# Designing a minibinder for a SEC-C domain-containing protein

This site sets exposed phenylalanine and methionine side chains beside acidic residues, so a binder must cover greasy surface without leaving buried charges unpartnered. The target is a SEC-C domain-containing protein from a Planctomycetota bacterium. All structures and binding outcomes here come from prediction, not measurement.

Target sequence, possibly a single domain: MTSKQVALGVAEFCDSSFARGAGVPDAELRRIAEHVVELCYERLGKEPRFLDAEDVRALVVQLLPGRFARRDPLAARVREVLDAFVEHVAASRVMMNAFEVRQALPAACEEFESIVRIGANVPEAPARSDPFVHGASKLGRNDPCSCGSGKKFKKCHGKDD

Starting minibinder, 80 residues: DEEFAREARAEWLEWVENANPTKEELRMRARSSFRFFRKNLKSKKILRSLLRWLRVNKRAALRALGDDDDDDDDELDALA

Here is the predicted structure of the unmutated complex.
């Protein structure tokens, strides 16, 4: 396992025509792809091209829900992102089990969406926290109001509170 | 399901043609496909036909890579 492999895999997908065609905002798509690729390497011990149908179910139904908060609205984007990701990997002509992965994916994504929507998942603790975590409890500090533009966090002269 | 089997065969052929798999990749894929087909096909007739097709086409691909016959097919049958 290496964070380099994850970062490379995510970047390659995010730059692909399949990612652009998915209809998912770039930040959301990247975050979902990071979870998926991380789980492939860290939990399944496989490059995505080696996934089979059993791996897809384990990844999507058993592992992925732990990367989401209960009722996380991001979960609604997962099917679109995973469809695009599988086609991206398959288009490289190196995906060994594309047929069975495609066959398994729709039902697995339906189960995933149901699990998160009803709050049945148990979110895992983050492997690391982003110092700029944007959970509701931290909104006041990272509030963009500091300057009247995106990063106005303090840059209006005078460092307003 | 006959449509399932048709799609599976077509996708295997496309994969072999486009991915130029190694001997090991051919063997790994065949084992995975064998298990997957058993789980997802209800008709025993269609399943047998598809598994026989898979064995023949795996051997043909291996032969094209300079491999003759091998005992891996016995392992595949044992998984049946």
């Amino acid at each position: 396992m290496t964070s380099k492999q994850v970062a490379l895999g995510v970047a390659e997908f995010c730059d692909s025509s399949f990612a652009r065609g998915a209809g998912v905002p770039d930040a959301e798509l990247r975050r979902i792809a990071e979870h998926v690729v991380e789980l492939c390497y860290e939990r399944l011990g496989k490059e995505p091209r080696f996934l089979d149908a059993e791996d897809v179910r384990a990844l999507v139904v058993q592992l992925l829900p732990g990367r989401f908060a209960r009722r996380d609205p991001l979960a609604a984007r997962v099917r679109e992102v995973l469809d695009a990701f599988v086609e991206h990997v398959a288009a490289s002509r190196v995906m060994m089990n594309a047929f069975e992965v495609r066959q398994a994916l729709p039902a697995a994504c339906e189960e995933f969406e149901s699990i998160v929507r009803i709050g049945a998942n148990v979110p895992e603790a983050p492997a690391r926290s982003d110092p700029f975590v944007h959970g509701a409890s931290k909104l006041g500090r990272n509030d963009p109001c500091s300057c009247g533009s995106g990063k106005k966090f303090k840059k209006c002269h005078g460092k307003d509170d | 399901d006959e449509e399932f089997a048709r799609e599976a065969r077509a996708e295997w052929l496309e994969w072999v043609e486009n991915a130029n798999p190694t001997k090991e990749e051919l063997r790994m894929r065949a084992r995975s496909s064998f298990r997957f087909f058993r789980k997802n096909l209800k008709s025993k007739k269609i399943l047998r036909s598809l598994l026989r097709w898979l064995r023949v086409n795996k051997r043909a691909a291996l032969r094209a890579l300079g491999d003759d016959d091998d005992d891996d097919d016995d392992e595949l049958d044992a998984l049946a």

Initially, binder residues Phe4, Glu7, Ala8 and Glu11 on helix 1 join Phe36 and Phe37 on helix 2 around target Phe99. Binder Trp15, Met28 and Arg29 cover target Met96. Each candidate mutates the parent, meaning the best binder so far.

## Around target Glu100 and Phe99

S32H replaces a helix 2 serine that hydrogen-bonds to target Glu100. Predicted affinity decreases sharply, and no reliable binding mode emerges. The larger imidazole may not fit with the rest of this parent's interface.

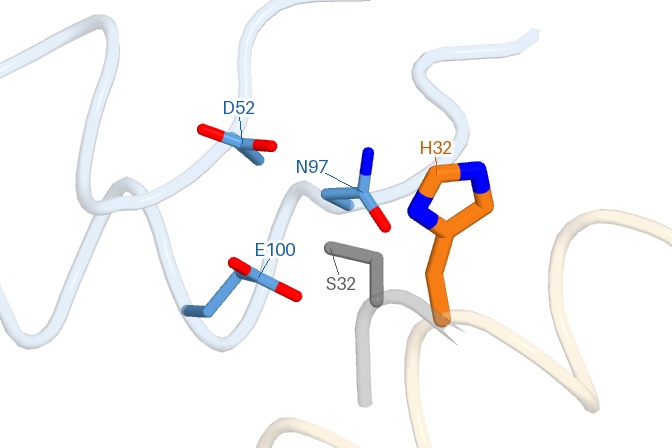
S32H near target Asp52, Asn97 and Glu100, with the old side chain gray, the new one orange and target residues blue. Dashes in these pictures mark polar contacts in a single prediction; only those that persist from model to model count as bonds in the text.

A8M+F36L changes Ala8, which touches target Phe99, and Phe36, which lies against target Ala53, Phe99, Glu100 and Gln103. The candidate comes out far behind in the prediction, its placement uncertain. Crowding by methionine or loss of the broad aromatic face could be responsible.

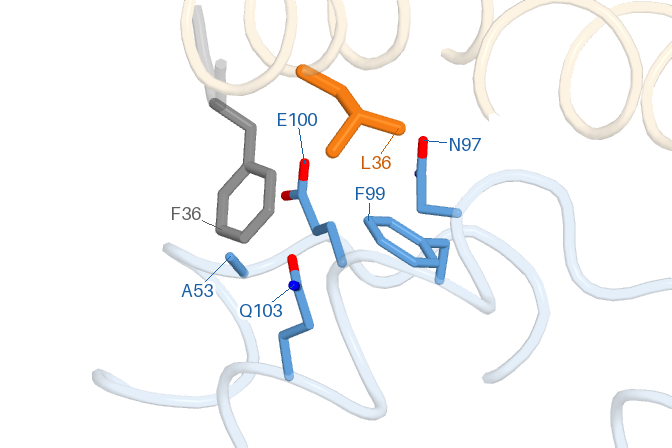
F36L among target Ala53, Phe99, Glu100 and Gln103.

## The target's Arg93–Asn97 loop and nearby Phe99

N18F puts a ring on helix 1, where Asn18 has no steady target contact. It is predicted to weaken binding greatly, leaving the complex ill-defined. No lost contact explains this.

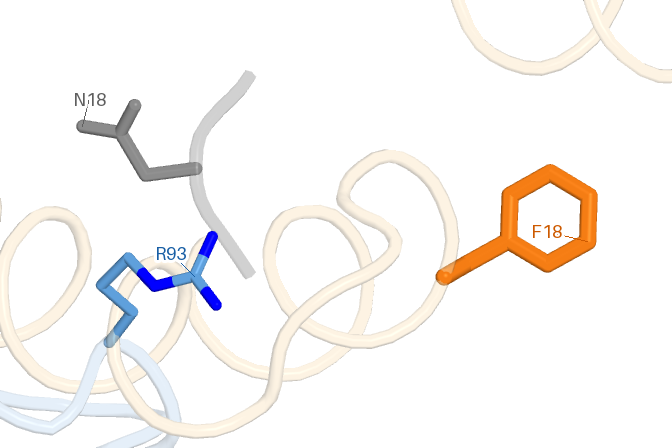
N18F overlaid on the parent's pose, beside target Arg93.

A8L+R29A enlarges Ala8 against target Phe99 and truncates Arg29, which rests on target Met96 and hydrogen-bonds to its backbone. The modelled interface deteriorates severely, with no dependable arrangement. Alanine's side chain cannot donate that bond, though leucine's bulk may also matter.

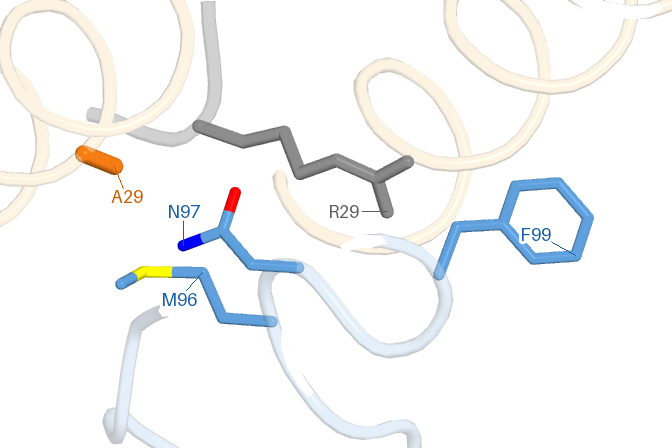
R29A near target Met96, Asn97 and Phe99.

A8S+N18F adds a hydroxyl to the alanine touching target Phe99 and again replaces the noncontacting Asn18. Predicted affinity decreases steeply, and the binder's position is unresolved. Since N18F does this alone, little can be inferred about serine.

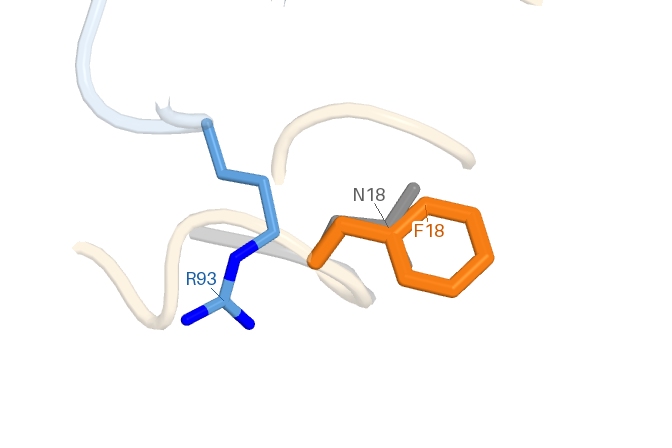
N18F from this pair, superimposed on the parent's pose near target Arg93.

F37H exchanges a helix 2 ring that contacts target Phe99 for a smaller, polar one. This candidate falls far behind in the prediction and finds no clear seat. Histidine probably makes a poorer hydrophobic partner and costs more to strip of water.

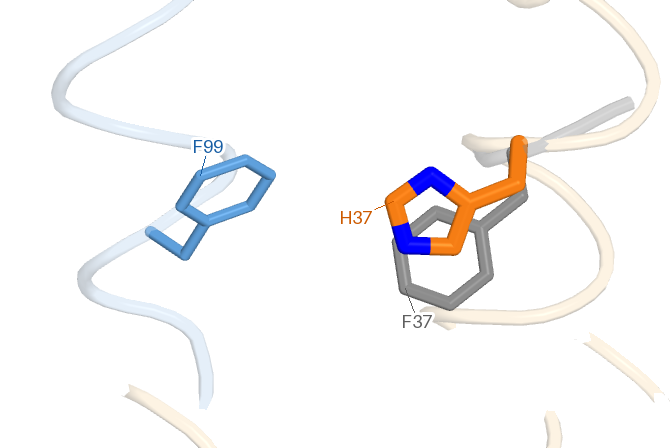
F37H overlaid on the parent's pose, beside target Phe99.

A8Q+R29L alters the alanine against target Phe99 and the arginine bonded to the target Met96 backbone. The pair is predicted to weaken binding markedly, and new contacts cannot be assigned. Leucine keeps hydrocarbon but offers no side-chain donor, while glutamine may be too large or polar.

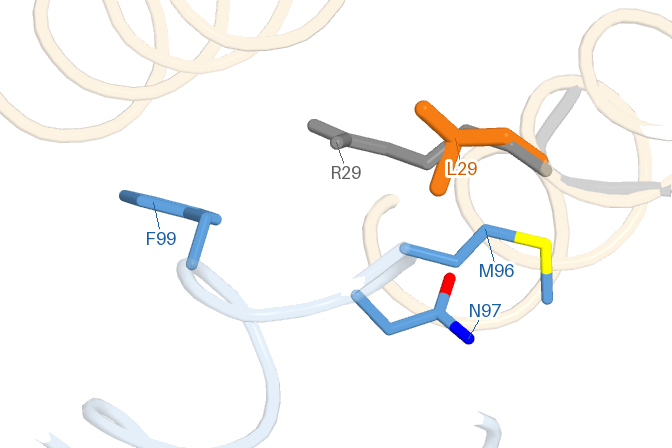
R29L placed on the parent's pose, with target Met96, Asn97 and Phe99.

R29W changes only the arginine that holds target Met96. The modelled interface deteriorates greatly and loses its defined geometry. Indole can donate a hydrogen bond, but apparently cannot replace arginine's flexible reach or positive charge.

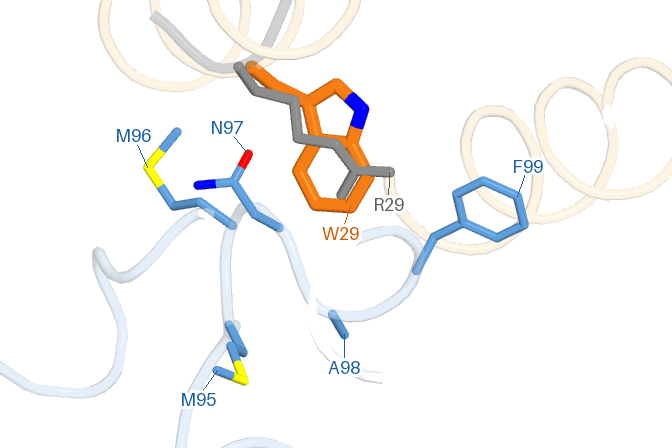
R29W alongside target Met95 through Phe99.

A19F enlarges a helix 1 alanine with no persistent target contact. Predicted affinity decreases heavily, with no convincing placement, for reasons the contacts do not reveal. The starting design remains the parent.

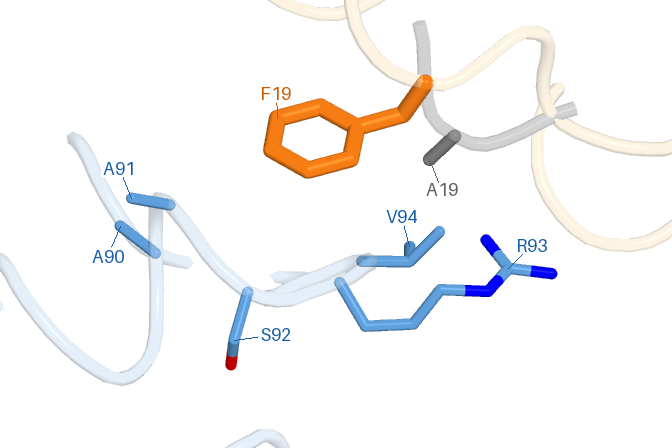
A19F alongside target Ala90 through Val94.

## The target's Ala53 region and Phe99–Gln103 helix

E11S+S32H shortens Glu11, which lies against target Phe99, and replaces Ser32, the hydrogen-bond partner of target Glu100. The candidate comes out far ahead in the prediction and becomes the parent.

Ser11 still touches target Phe99, while His32 nestles among target Asp52, Ala53, Asn97 and Glu100 and hydrogen-bonds to the Ala53 backbone. Target Glu100 gains a salt bridge from binder Arg29 and a hydrogen bond from binder Ser33. Meanwhile, binder Glu25 loses its salt bridge to target Arg49, and binder Phe36 leaves target Phe99.

Because S32H alone falls behind, its benefit appears to depend on E11S. Perhaps removing a long, charged side chain beside the target's ring lets the helices settle where histidine fits.

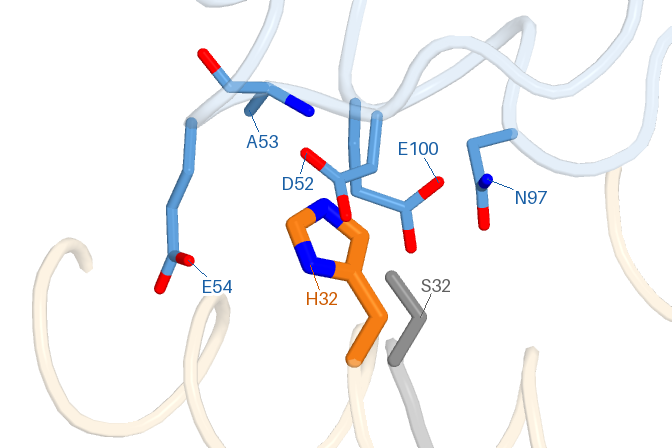
S32H among target Asp52, Ala53, Glu54, Asn97 and Glu100.

F4W enlarges the helix 1 ring that now touches target Phe99 and Gln103. Predicted affinity increases, and the mutation is carried forward. Trp4 keeps that packing and adds a hydrogen bond to Gln103. Indole likely suits this spot because it combines an aromatic face with a donor that phenylalanine lacks.

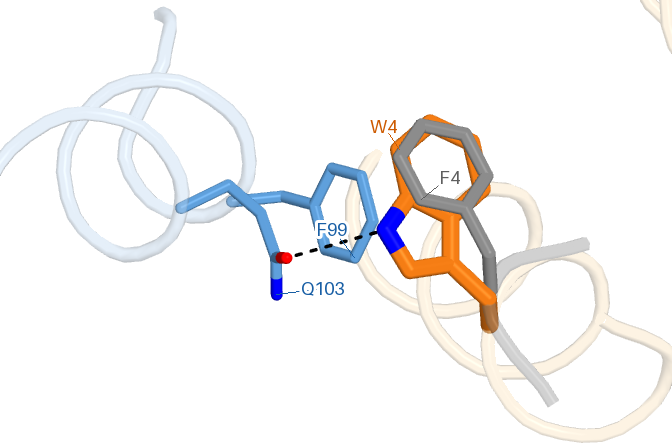
F4W beside target Phe99 and Gln103.

## The binder helices across target Met96, Phe99 and Glu100

E25A+R29N shortens helix 2 residues that both touch target Met96 in this parent. Arg29 also bonds to that residue's backbone and pairs with target Glu100. The modelled interface deteriorates sharply, leaving no trustworthy contacts. Short, neutral asparagine cannot keep the salt bridge, although lost Glu25 packing may contribute.

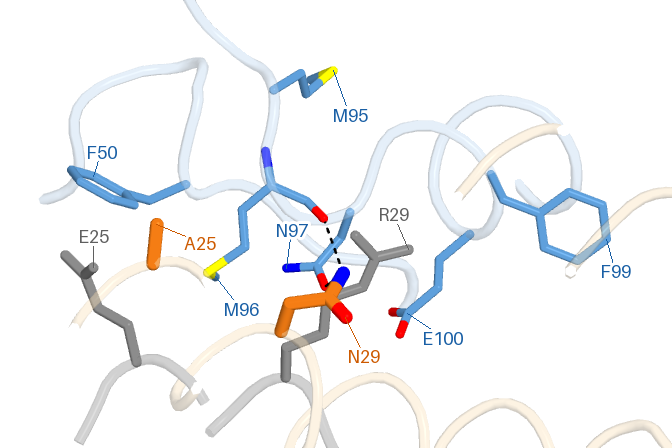
E25A+R29N near target Phe50, Met96, Asn97 and Glu100.

E7K+F36W reverses the charge of Glu7, which touches target Phe99, and expands Phe36 against target Ala53, Glu100 and Gln103. Together they are predicted to weaken binding substantially, and the docking is uncertain. Tryptophan may overfill its space, but lysine's effect cannot be separated out.

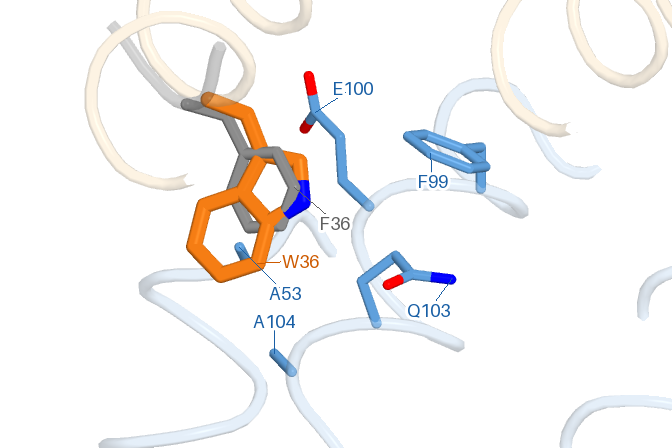
F36W among target Ala53, Phe99, Glu100, Gln103 and Ala104.

A8L+R29Q changes the alanine on target Phe99 and the arginine linking target Met96 and Glu100. The candidate lands far behind in the prediction, without a settled orientation. Either crowding by leucine or glutamine's lack of charge could explain it.

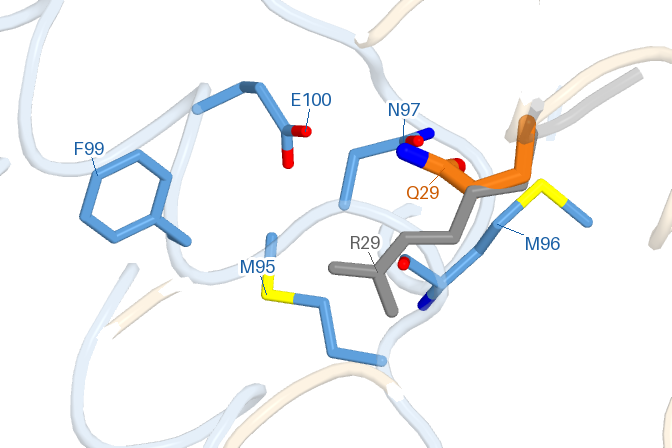
R29Q overlaid on the parent's pose, near target Met96, Phe99 and Glu100.

E25Q+F36L neutralizes Glu25 beside target Met96 and removes the ring lying on target Ala53, Glu100 and Gln103. Predicted affinity decreases greatly, and the complex is poorly defined. Leucine may cover this surface less well, though F36L is never tried alone.

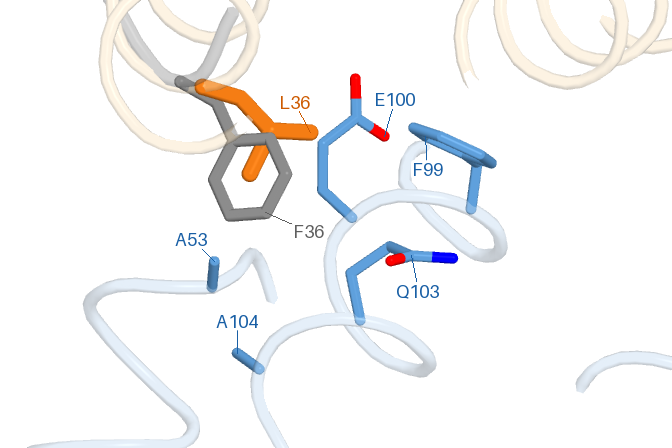
F36L superimposed on the parent's pose, near target Ala53, Glu100 and Gln103.

H32S restores serine where histidine contacts target Asp52, Ala53, Asn97 and Glu100. The modelled interface deteriorates markedly. Ser32 hydrogen-bonds to Asp52 and Glu100, and binder Phe36 regains target Phe99, but the bond to the Ala53 backbone disappears. The binder also loses Arg29's salt bridge, Glu25's contact with target Met96 and Phe37's with target Phe99. In this background, histidine seems to position the wider interface in a way that serine's local bonds cannot.

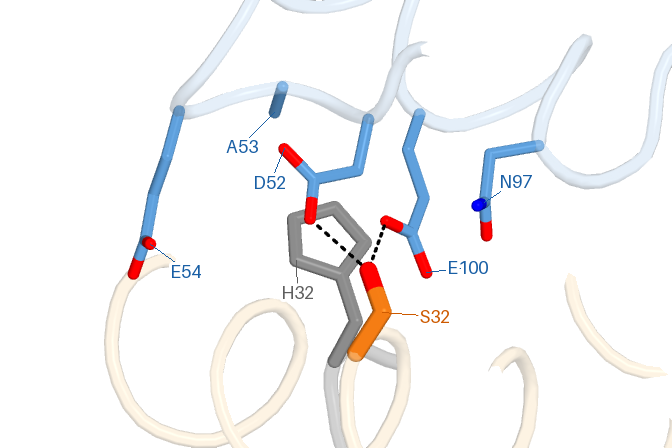
H32S among target Asp52, Ala53, Glu54, Asn97 and Glu100.

S33K places a positive charge on helix 2, where Ser33 hydrogen-bonds to target Glu100. It is predicted to weaken binding severely, with no credible bound arrangement. Despite the complementary charge, lysine is probably too long for a spot served by a short hydroxyl.

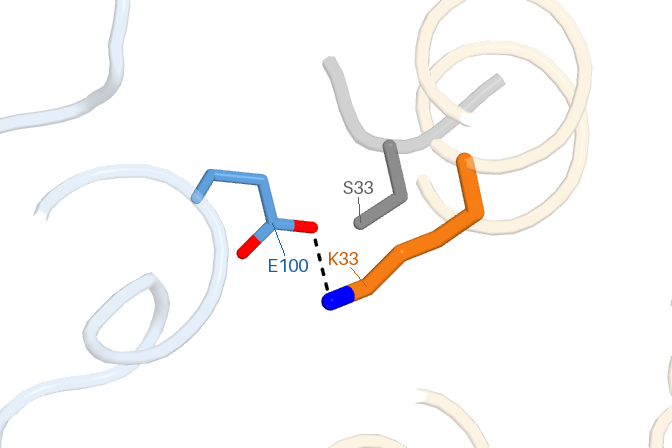
S33K beside target Glu100.

W4M+A8G removes the indole that contacts target Phe99 and bonds to target Gln103, along with Ala8's methyl against Phe99. The candidate comes out far behind in the prediction, its contacts indeterminate. Lost packing, the missing hydrogen bond and glycine's tendency to loosen helices are all plausible causes.

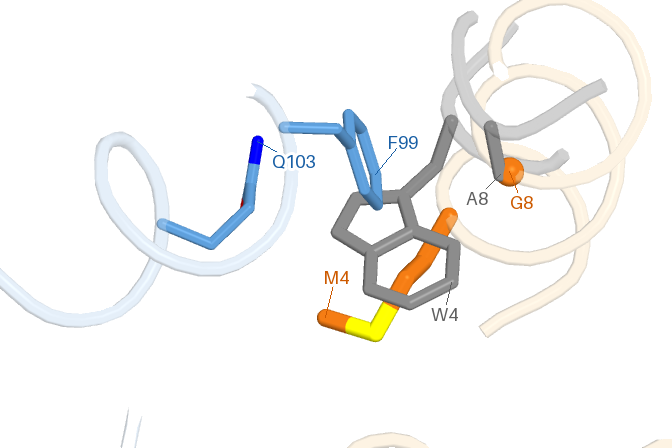
W4M+A8G beside target Phe99 and Gln103.

## The interface as a whole

The best design is F4W+E11S+S32H, which comes out far ahead of the start in the prediction and has a confidently modelled interface.

Final sequence: DEEWAREARASWLEWVENANPTKEELRMRARHSFRFFRKNLKSKKILRSLLRWLRVNKRAALRALGDDDDDDDDELDALA

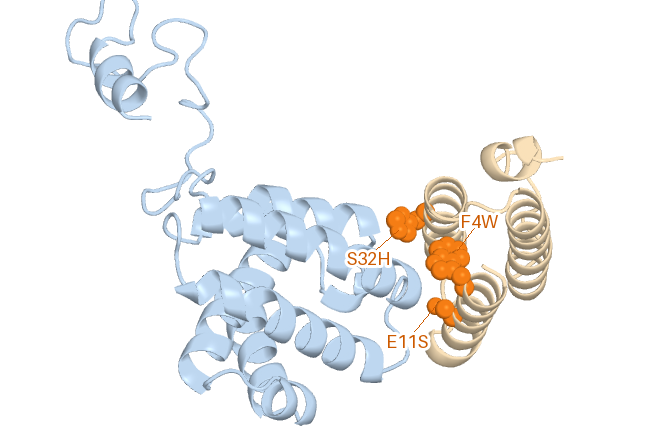
The final complex, with the target pale blue, the binder pale orange and side chains that differ from the start as orange spheres.

Around target Phe99, the predictions favor aromatic cover from binder Trp4 and Phe37, with Trp4 also bonding to target Gln103. Binder Glu7, Ala8 and Ser11 complete this packing. Around target Glu100, they favor a long, positive Arg29 that also reaches the target Met96 backbone, a short hydroxyl at binder position 33, and His32 against target Ala53 when paired with Ser11.

Binder Ala8 and Phe36 are sensible to keep, although they are only ever changed alongside other residues. Along the target loop, binder Glu14 forms a salt bridge with Arg93 and binder Trp15 covers Val94 and Met96, but neither is tested by mutation.

The predictions disfavor phenylalanine at binder positions 18 and 19, tryptophan at 29, lysine at 33 and histidine at 37. They also favor treating positions 11 and 32 together, since the same histidine falls behind with Glu11 and comes out ahead with Ser11.